A binding site made of strands and loops, with acidic side chains lying close to aromatic and aliphatic ones, poses a double chemical problem. A binder has to cover nonpolar surface, yet every charged group that it shields from water needs a new partner. The target here, an invasion associated locus B family protein from Rhodobacterales, presented such a surface to a helical minibinder of 66 residues.

Target sequence: MRAIFLLALTSLPLQAGAADYWEYKDWRVWSEQIDTGEDLRRTCAASTGGDGDPVLRLEVSDGDAGPPDFYPYPVISETAPRHYTTQMQDGQVIQFRVDTGTIFSGAAFVTLTNEGLAHAEAAINLPNNRPILKAMKKGSSMVIEAGGRTIFRASLAGFTAAYGKMMDVCGFSLSLD

Starting binder sequence: MDLQEIFFKIMKALVDLLQKMSDEEVEEFMREMREVRDALRGSPFGEYMQILYNPLDRYRRPRMRR

Modelled complex:
């Protein structure tokens, strides 16, 4: 019994380094450190979707600009299975429509993963990310459209809490005022 | 040509360029971009550099996070 107890105690420190994950209803938050070759940078993200759907994600890294100089913004991304293409195409206008009526847009670009799979991303057009964040805090859902076709219906249930946790973990202001 | 179209063309060209570079060359390029961004911090150009930097950083990181 005592030897088993001591082994369990020695395993606890290894688990503490991996516990950088939170859930808020339909949103997930995670944190990881990335070695850039010269320093360690902590990256924090809030996301929803995946599991066969595109991923809607926001991201911040320590050392980057933050509020009020820069606000994180949502990115929609997808990776197609081998031999398939993404729903978003190079240069395509992608619309982000919050159920409150606010619409934002951006252009998609497509690249290849290291495994040769098609990967597409789109973010809102150039700066002033604060209005979309405010809309996402107020809204219940966001519909993402490529060429008028819905590619993902995102729930915003839990977004406000997830955004707050993401910003807090990486040391950024929570204010949108 | 509008600003959105110009941004897309710049981003696509940079992603295509990074795809031809070694991992060491990519990390050096990314380091230099961070230095330019930091030199422009607090101006509208710094904000544009961050928006350009972020997709490139995301592009190179999936190899390391999986």
């Amino acid at each position: 019994m005592r030897a088993i107890f001591l082994l369990a105690l020695t395993s606890l420190p290894l688990q503490a380094g991996a516990a950088d994950y939170w859930e808020y209803k339909d949103w997930r938050v995670w944190s990881e450190q990335i070695d850039t070759g010269e320093d360690l940078r902590r990256t924090c993200a809030a996301s929803t979707g995946g599991d066969g759907d595109p991923v809607l994600r926001l991201e911040v890294s320590d050392g980057d600009a933050g509020p009020p100089d820069f606000y994180p913004y949502p990115v929609i991304s997808e990776t197609a299975p081998r031999h398939y293409t993404t729903q978003m195409q190079d240069g395509q206008v992608i619309q982000f429509r919050v159920d409150t009526g606010t619409i934002f847009s951006g252009a998609a670009f497509v690249t290849l993963t290291n495994e040769g799979l098609a990967h597409a991303e789109a973010a809102i057009n150039l700066p002033n990310n604060r209005p979309i964040l405010k809309a996402m805090k107020k809204g219940s859902s966001m519909v993402i459209e490529a060429g008028g076709r819905t590619i993902f219906r995102a729930s915003l249930a839990g977004f406000t809490a997830a955004y707050g946790k993401m910003m807090d973990v990486c040391g950024f202001s929570l204010s949108l005022d | 040509m509008d600003l959105q179209e110009i941004f897309f063309k710049i981003m696509k060209a940079l992603v295509d360029l990074l795809q031809k570079m070694s991992d060491e060359e990519v990390e050096e390029f990314m380091r230099e971009m961070r230095e330019v961004r930091d030199a422009l911090r607090g101006s509208p150009f710094g904000e544009y550099m961050q928006i350009l930097y972020n997709p490139l950083d995301r592009y190179r990181r999936p190899r390391m996070r999986r």

All structures and binding outcomes below were computed, and none was tested by experiment. Each candidate was made from, and compared with, the best design so far, called the template.

## Candidate 1: position 47

The edit was glutamate 47 to aspartate, in the binder's third helix. With it applied, predicted binding to the target was about maintained. Aspartate kept the negative charge on a side chain shorter by one methylene group. Neither version could be placed reliably on the target, so no contact explained the result. The starting design remained the template.

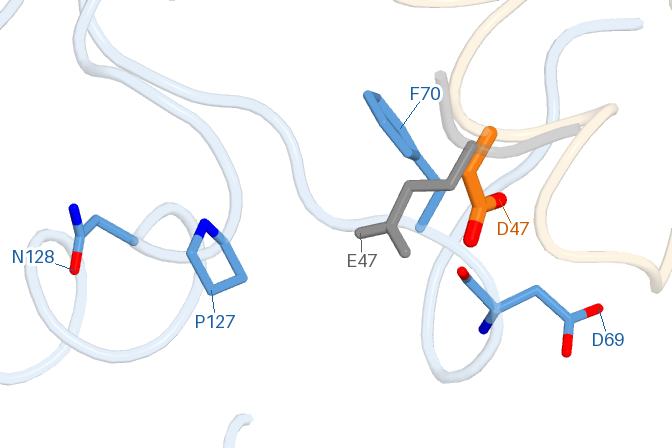
Binder glutamate 47 (gray, the old side chain) to aspartate (orange, the new one), with target Asp69, Phe70, Pro127 and Asn128 in blue. Each close-up shows one of several predicted models, with close polar atoms joined by dashes; the discussion ignores those that don't recur across predictions.

## Candidate 2: position 27

Glutamate 27 to tyrosine, in the second helix, made the binder inferior to the template in predicted binding. A charged residue that favors helices gave way to a bulky aromatic one. Such a ring generally pays off when it has a surface to lie against, but the binder's position stayed uncertain and no such surface could be identified. The edit was dropped.

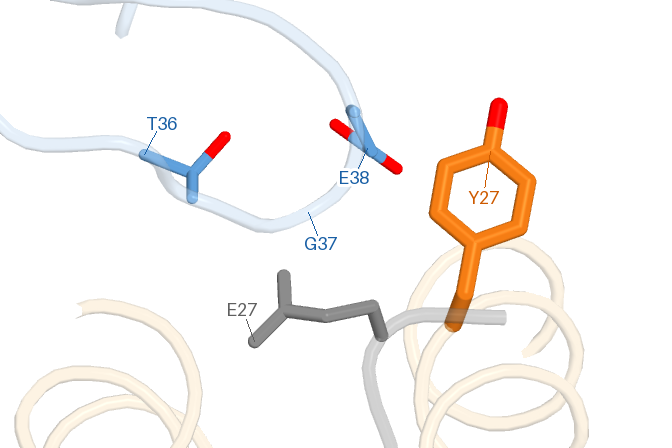
Binder glutamate 27 to tyrosine, with target Thr36, Gly37 and Glu38.

## Candidate 3: positions 37, 47, 48 and 61

Arginine 37 to lysine, in the second helix, came with glutamate 47 to glutamine, tyrosine 48 to glutamate and arginine 61 to asparagine, in the third. The computed verdict was reduced binding. Together the edits removed an aromatic ring and redistributed charge along the binder. With no dependable arrangement of the complex, the loss could not be traced to any one of them, and all were discarded.

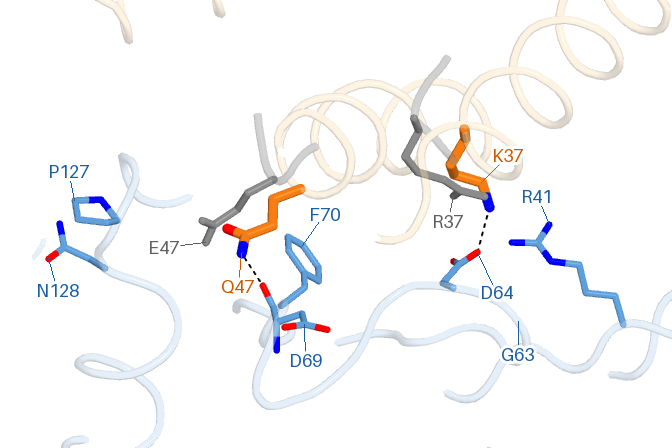
Binder glutamate 47 to glutamine and arginine 37 to lysine, with target residues including Arg41, Asp64, Asp69 and Phe70.

## Candidate 4: positions 7, 15, 31 and 41

The binder received phenylalanine 7 to arginine and valine 15 to proline in its first helix, arginine 31 to glutamine in its second, and arginine 41 to leucine in a loop. The set was a predicted loss for binding. Proline lacks the backbone amide hydrogen needed in the middle of a helix, so it may have disturbed the fold. That edit was not isolated, however, and the interface remained undefined. The template was kept.

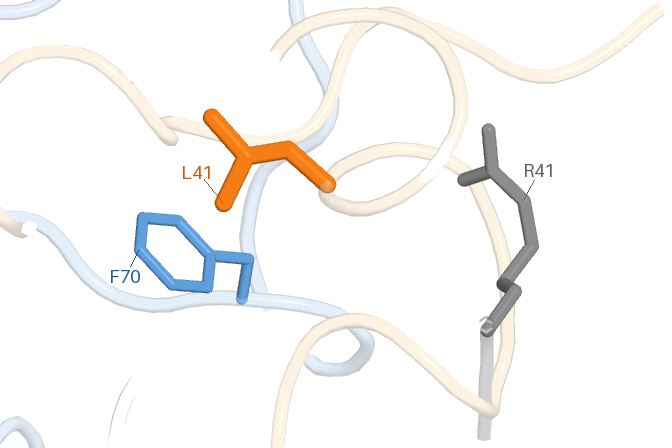
Binder arginine 41 to leucine, with target Phe70 and the old binder laid onto the new pose.

## Candidate 5: position 58

Under arginine 58 to tyrosine, in the third helix, the binder's expected affinity moved downward. A flexible cation became a stiffer, neutral aromatic residue. Giving up positive charge might be costly against a site rich in carboxylates, although no trustworthy contacts were available to support that reading. The binder kept Arg58.

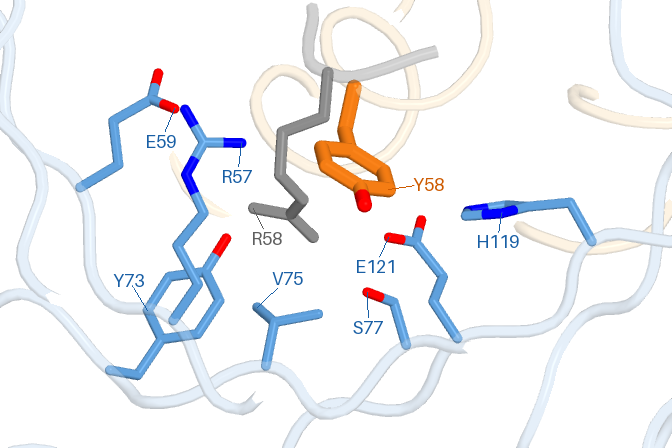
Binder arginine 58 to tyrosine, with target residues including Glu59, Tyr73, Val75 and Glu121.

## Candidate 6: position 50

With glutamine 50 to arginine applied in the third helix, modelled binding was reduced. A neutral amide was exchanged for a longer, positively charged side chain, and the binder still found no well-defined place on the target. The cause was unclear, but added positive charge was evidently not enough by itself. The edit was set aside.

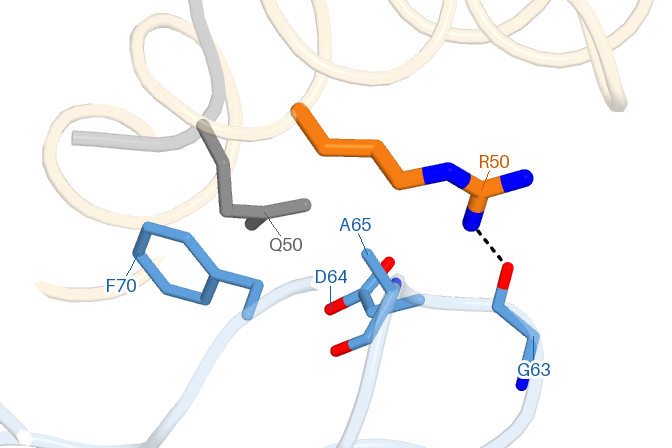
Binder glutamine 50 to arginine, with target Gly63, Asp64, Ala65 and Phe70.

## Candidate 7: positions 4 and 58

Glutamine 4 to arginine, in the first helix, and arginine 58 to lysine, in the third, gave a binder predicted to be inferior to the template. The former added length and charge, while the latter kept the charge but traded a flat guanidinium group for a compact amine. The geometry of the complex was too uncertain to separate their effects, and neither was retained.

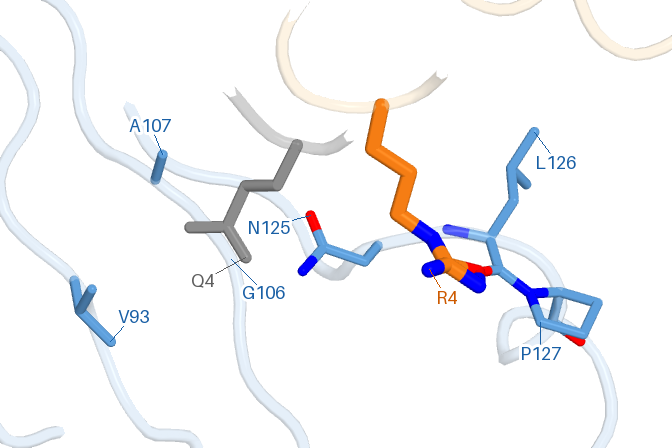
Binder glutamine 4 to arginine, with target residues including Ala107, Asn125 and Leu126.

## Candidate 8: position 54

The predicted verdict on asparagine 54 to tyrosine, in the third helix, was reduced binding. Both side chains can form hydrogen bonds, but the tyrosine ring needs much more room. Poor accommodation of that ring was one possible cause, though neither model settled the interface well enough to show it. The starting design stayed as the template.

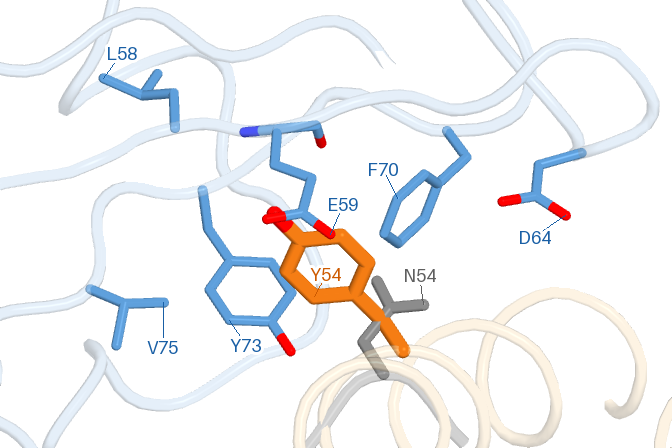
Binder asparagine 54 to tyrosine, with target residues including Asp64, Phe70, Tyr73 and Val75.

## Candidate 9: position 4

Glutamine 4 to asparagine, near the start of the first helix, was a large gain for predicted binding. With Gln4 the binder had no reliable placement, whereas it now took a defined position, in which Asn4 rested against target Asn125 and formed a hydrogen bond to the backbone of target Leu126.

The amide group was the same in both, and only the reach had shortened. A reasonable inference was that a smaller residue let this end of the helix settle beside the target loop, so the hydrogen bond itself need not have been the cause. This candidate became the template.

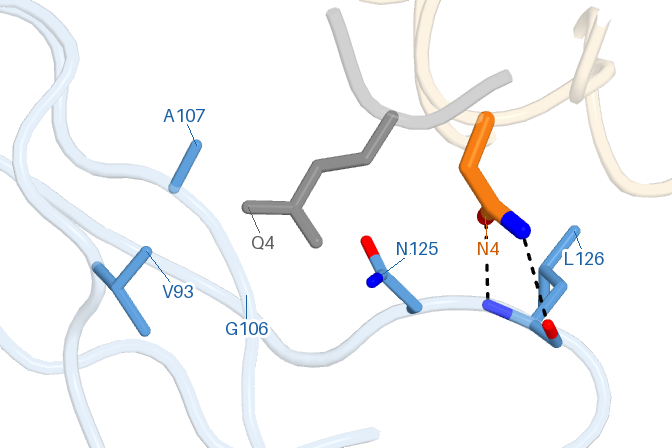
Binder glutamine 4 to asparagine, with target residues including Ala107, Asn125 and Leu126.

## Candidate 10: positions 11 and 62

Under methionine 11 to arginine, in the first helix, and proline 62 to arginine, in the third, computed affinity moved upward. Binder Arg11 lay against target Phe109, as methionine had. Binder Pro62 had made no lasting contact, but Arg62 hydrogen-bonded to target Thr111 and His119, leaned on that histidine, and formed a salt bridge with target Glu121.

Elsewhere, binder Arg58 met target Val75 and binder Tyr59 met target Thr111. Binder Gln19 exchanged its hydrogen bond to that threonine for a packing contact, and binder Glu47 left target Leu126.

Arginine suited this polar patch because its guanidinium group can donate hydrogen bonds while pairing with a carboxylate. Position 62 therefore looked the likelier source of the gain, although the edits were never separated. Both entered the template.

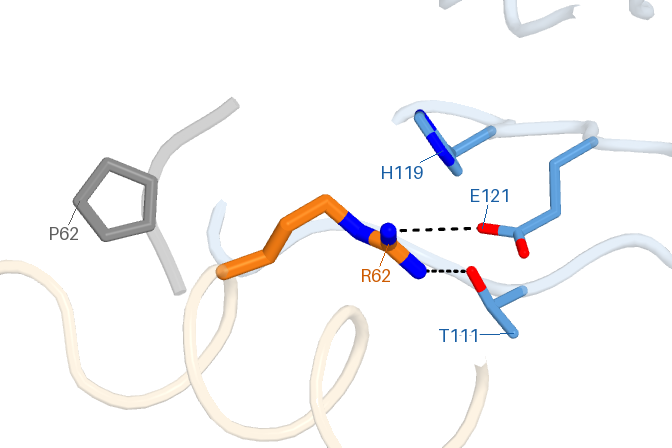
Binder proline 62 to arginine, with target Thr111, His119 and Glu121 and the old binder laid onto the new pose.

## Candidate 11: position 11

With arginine 11 to tryptophan applied in the first helix, binding was predicted to be reduced. Tryptophan contacted target Phe109, just as arginine had. Farther away, binder Arg41 gained a hydrogen bond to the backbone of target Gly63 and a contact with target Asp64. Binder Glu47 returned to target Leu126, while binder Arg34 lost touch with target Glu38.

These contacts did not readily explain the decline. Perhaps the rigid indole fitted beside target Phe109 less comfortably than a flexible chain such as arginine or methionine. The template kept Arg11.

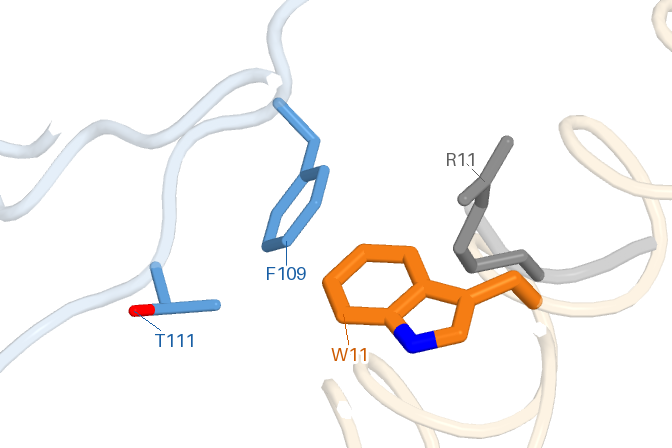
Binder arginine 11 to tryptophan, with target Phe109 and Thr111.

## Candidate 12: position 60

In terms of predicted binding, arginine 60 to methionine, in the third helix, left the binder on par with the template. Methionine preserved the contact with target Thr36 but could not donate arginine's hydrogen bond to the backbone of target Asp35.

Binder Arg34 also changed partners, leaving target Glu38 and the backbone of target Thr36 for a salt bridge with target Asp39, close to the like charge of target Arg41. Binder Asn4 lost its packing against target Leu126. Either the hydrogen bond from position 60 mattered little or the rearrangement compensated for it. The template was unchanged.

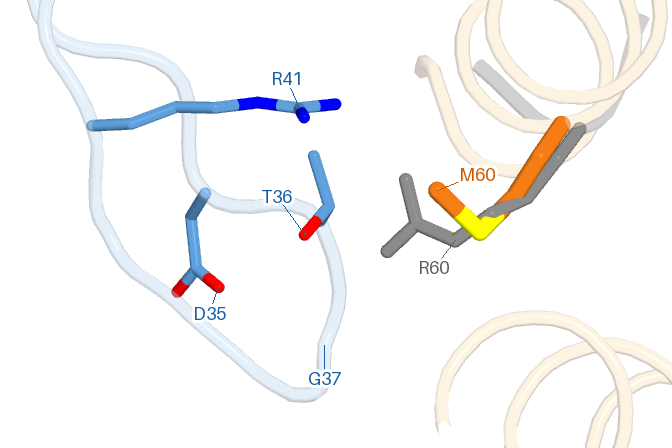
Binder arginine 60 to methionine, with target Asp35, Thr36, Gly37 and Arg41.

## Candidate 13: positions 54 and 65

The modelled verdict on asparagine 54 to glutamate with arginine 65 to alanine, both in the third helix, was essentially unchanged binding. Binder Glu54 kept the hydrogen bond to target Tyr73 and added packing against that ring and target Phe70, but brought its negative charge near target Asp64. Binder residue 65 only grazed target Asn114 in either form.

Binder Arg41 again reached target Gly63 and Asp64, and binder Glu47 reached target Leu126, while binder Val15 left target Thr111. Extra packing and charge repulsion may have cancelled out. Neither edit was carried forward.

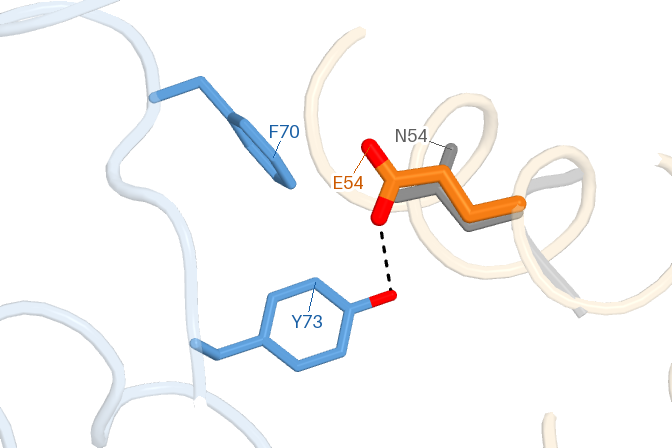
Binder asparagine 54 to glutamate, with target Phe70 and Tyr73.

## Candidate 14: position 4

Asparagine 4 to glycine, in the first helix, was predicted to be roughly binding-neutral. Glycine only brushed target Asn125 and Leu126, and the hydrogen bond to the leucine's backbone disappeared. Binder Leu3 and Phe7 now met target Leu126, and binder Arg11 hydrogen-bonded to the backbone of target Asn125. Binder Val15 and Ile51 lost contact with target Thr111 and Leu126, respectively.

Neighboring residues apparently could stand in for the asparagine. Set beside the original glutamine, this suggested that small size mattered more here than a particular hydrogen bond. The template retained Asn4.

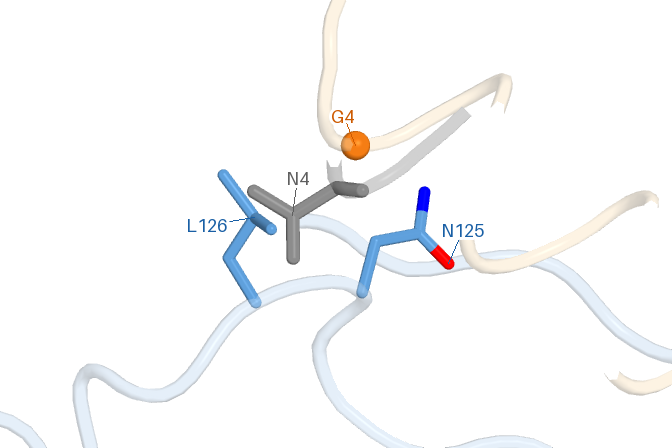
Binder asparagine 4 to glycine, with target Asn125 and Leu126.

## Candidate 15: positions 16, 30, 37 and 47

The edits were aspartate 16 to glycine in the first helix, methionine 30 to isoleucine and arginine 37 to alanine in the second, and glutamate 47 to proline in the third. Under them, expected affinity moved upward.

Binder positions 16 and 30 had no persistent target contact before or after. Binder Arg37 had formed a salt bridge with target Asp64 while lying near the positive target Arg41, and alanine removed both the attraction and the repulsion. Binder Pro47 sat against target Phe70, as glutamate had. Its nonpolar ring plausibly suited that aromatic partner, and proline is usually tolerated near the start of a helix.

New salt bridges joined binder Arg11 to target Glu121 and binder Arg34 to target Asp39, and binder Lys12 met target Phe109. Packing was lost between binder Asn4 and target Leu126, and from binder Val15 and Gln19 to target Thr111. No single edit could be credited, and all four were kept.

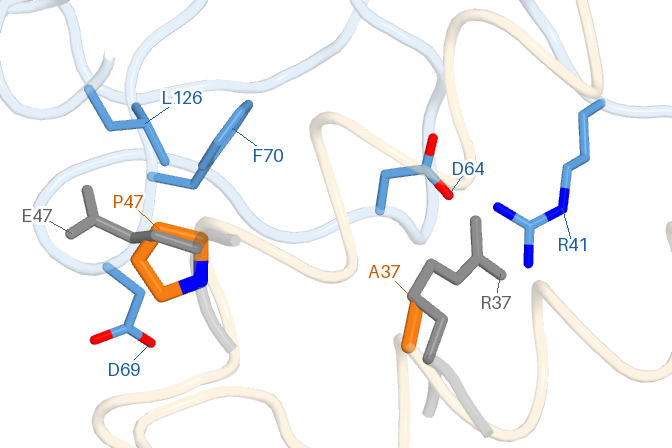
Binder glutamate 47 to proline and arginine 37 to alanine, with target residues including Arg41, Asp64 and Phe70.

## The resulting interface

Candidate 15 was the best design overall, with a confidently modelled interface and far better predicted binding than the start. It carried Asn4, Arg11, Gly16, Ile30, Ala37, Pro47 and Arg62 as its new residues.

Final binder sequence: MDLNEIFFKIRKALVGLLQKMSDEEVEEFIREMREVADALRGSPFGPYMQILYNPLDRYRRRRMRR

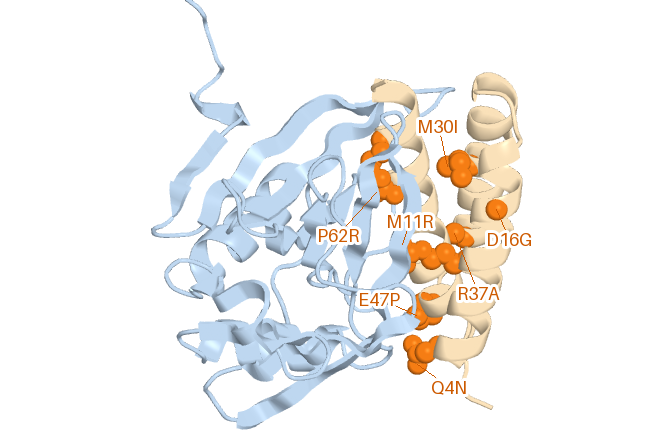
The whole final complex, with the target pale blue, the binder pale orange and the side chains that differ from the start as orange spheres.

The predictions favored a binder that covered the target's nonpolar surface with its first and third helices. Binder Phe8 and Val15 lay on target Phe109, while binder Pro47, Tyr48, Gln50 and Ile51 shared the patch formed by target Phe70, Tyr73 and Leu126. Binder Asn54 supplied a polar partner for target Tyr73.

Around these patches, the favored design met carboxylates with long, basic side chains. Binder Arg11, Arg58 and Arg62 converged on target Glu121, and binder Lys12, Arg31, Arg34 and Arg61 paired with target Asp90, Glu38, Asp39 and Glu59, respectively. Most of these roles rested on modelled contacts and were not isolated by an edit.

The predictions disfavored tryptophan at binder position 11 and, in the starting design, tyrosine at 27, 54 or 58 and arginine at 50, while positions 60 and 65 tolerated the replacements tried. They most clearly favored a short side chain at position 4, with more qualified support for a flexible one at 11, arginine at 62 and a compact nonpolar residue at 47.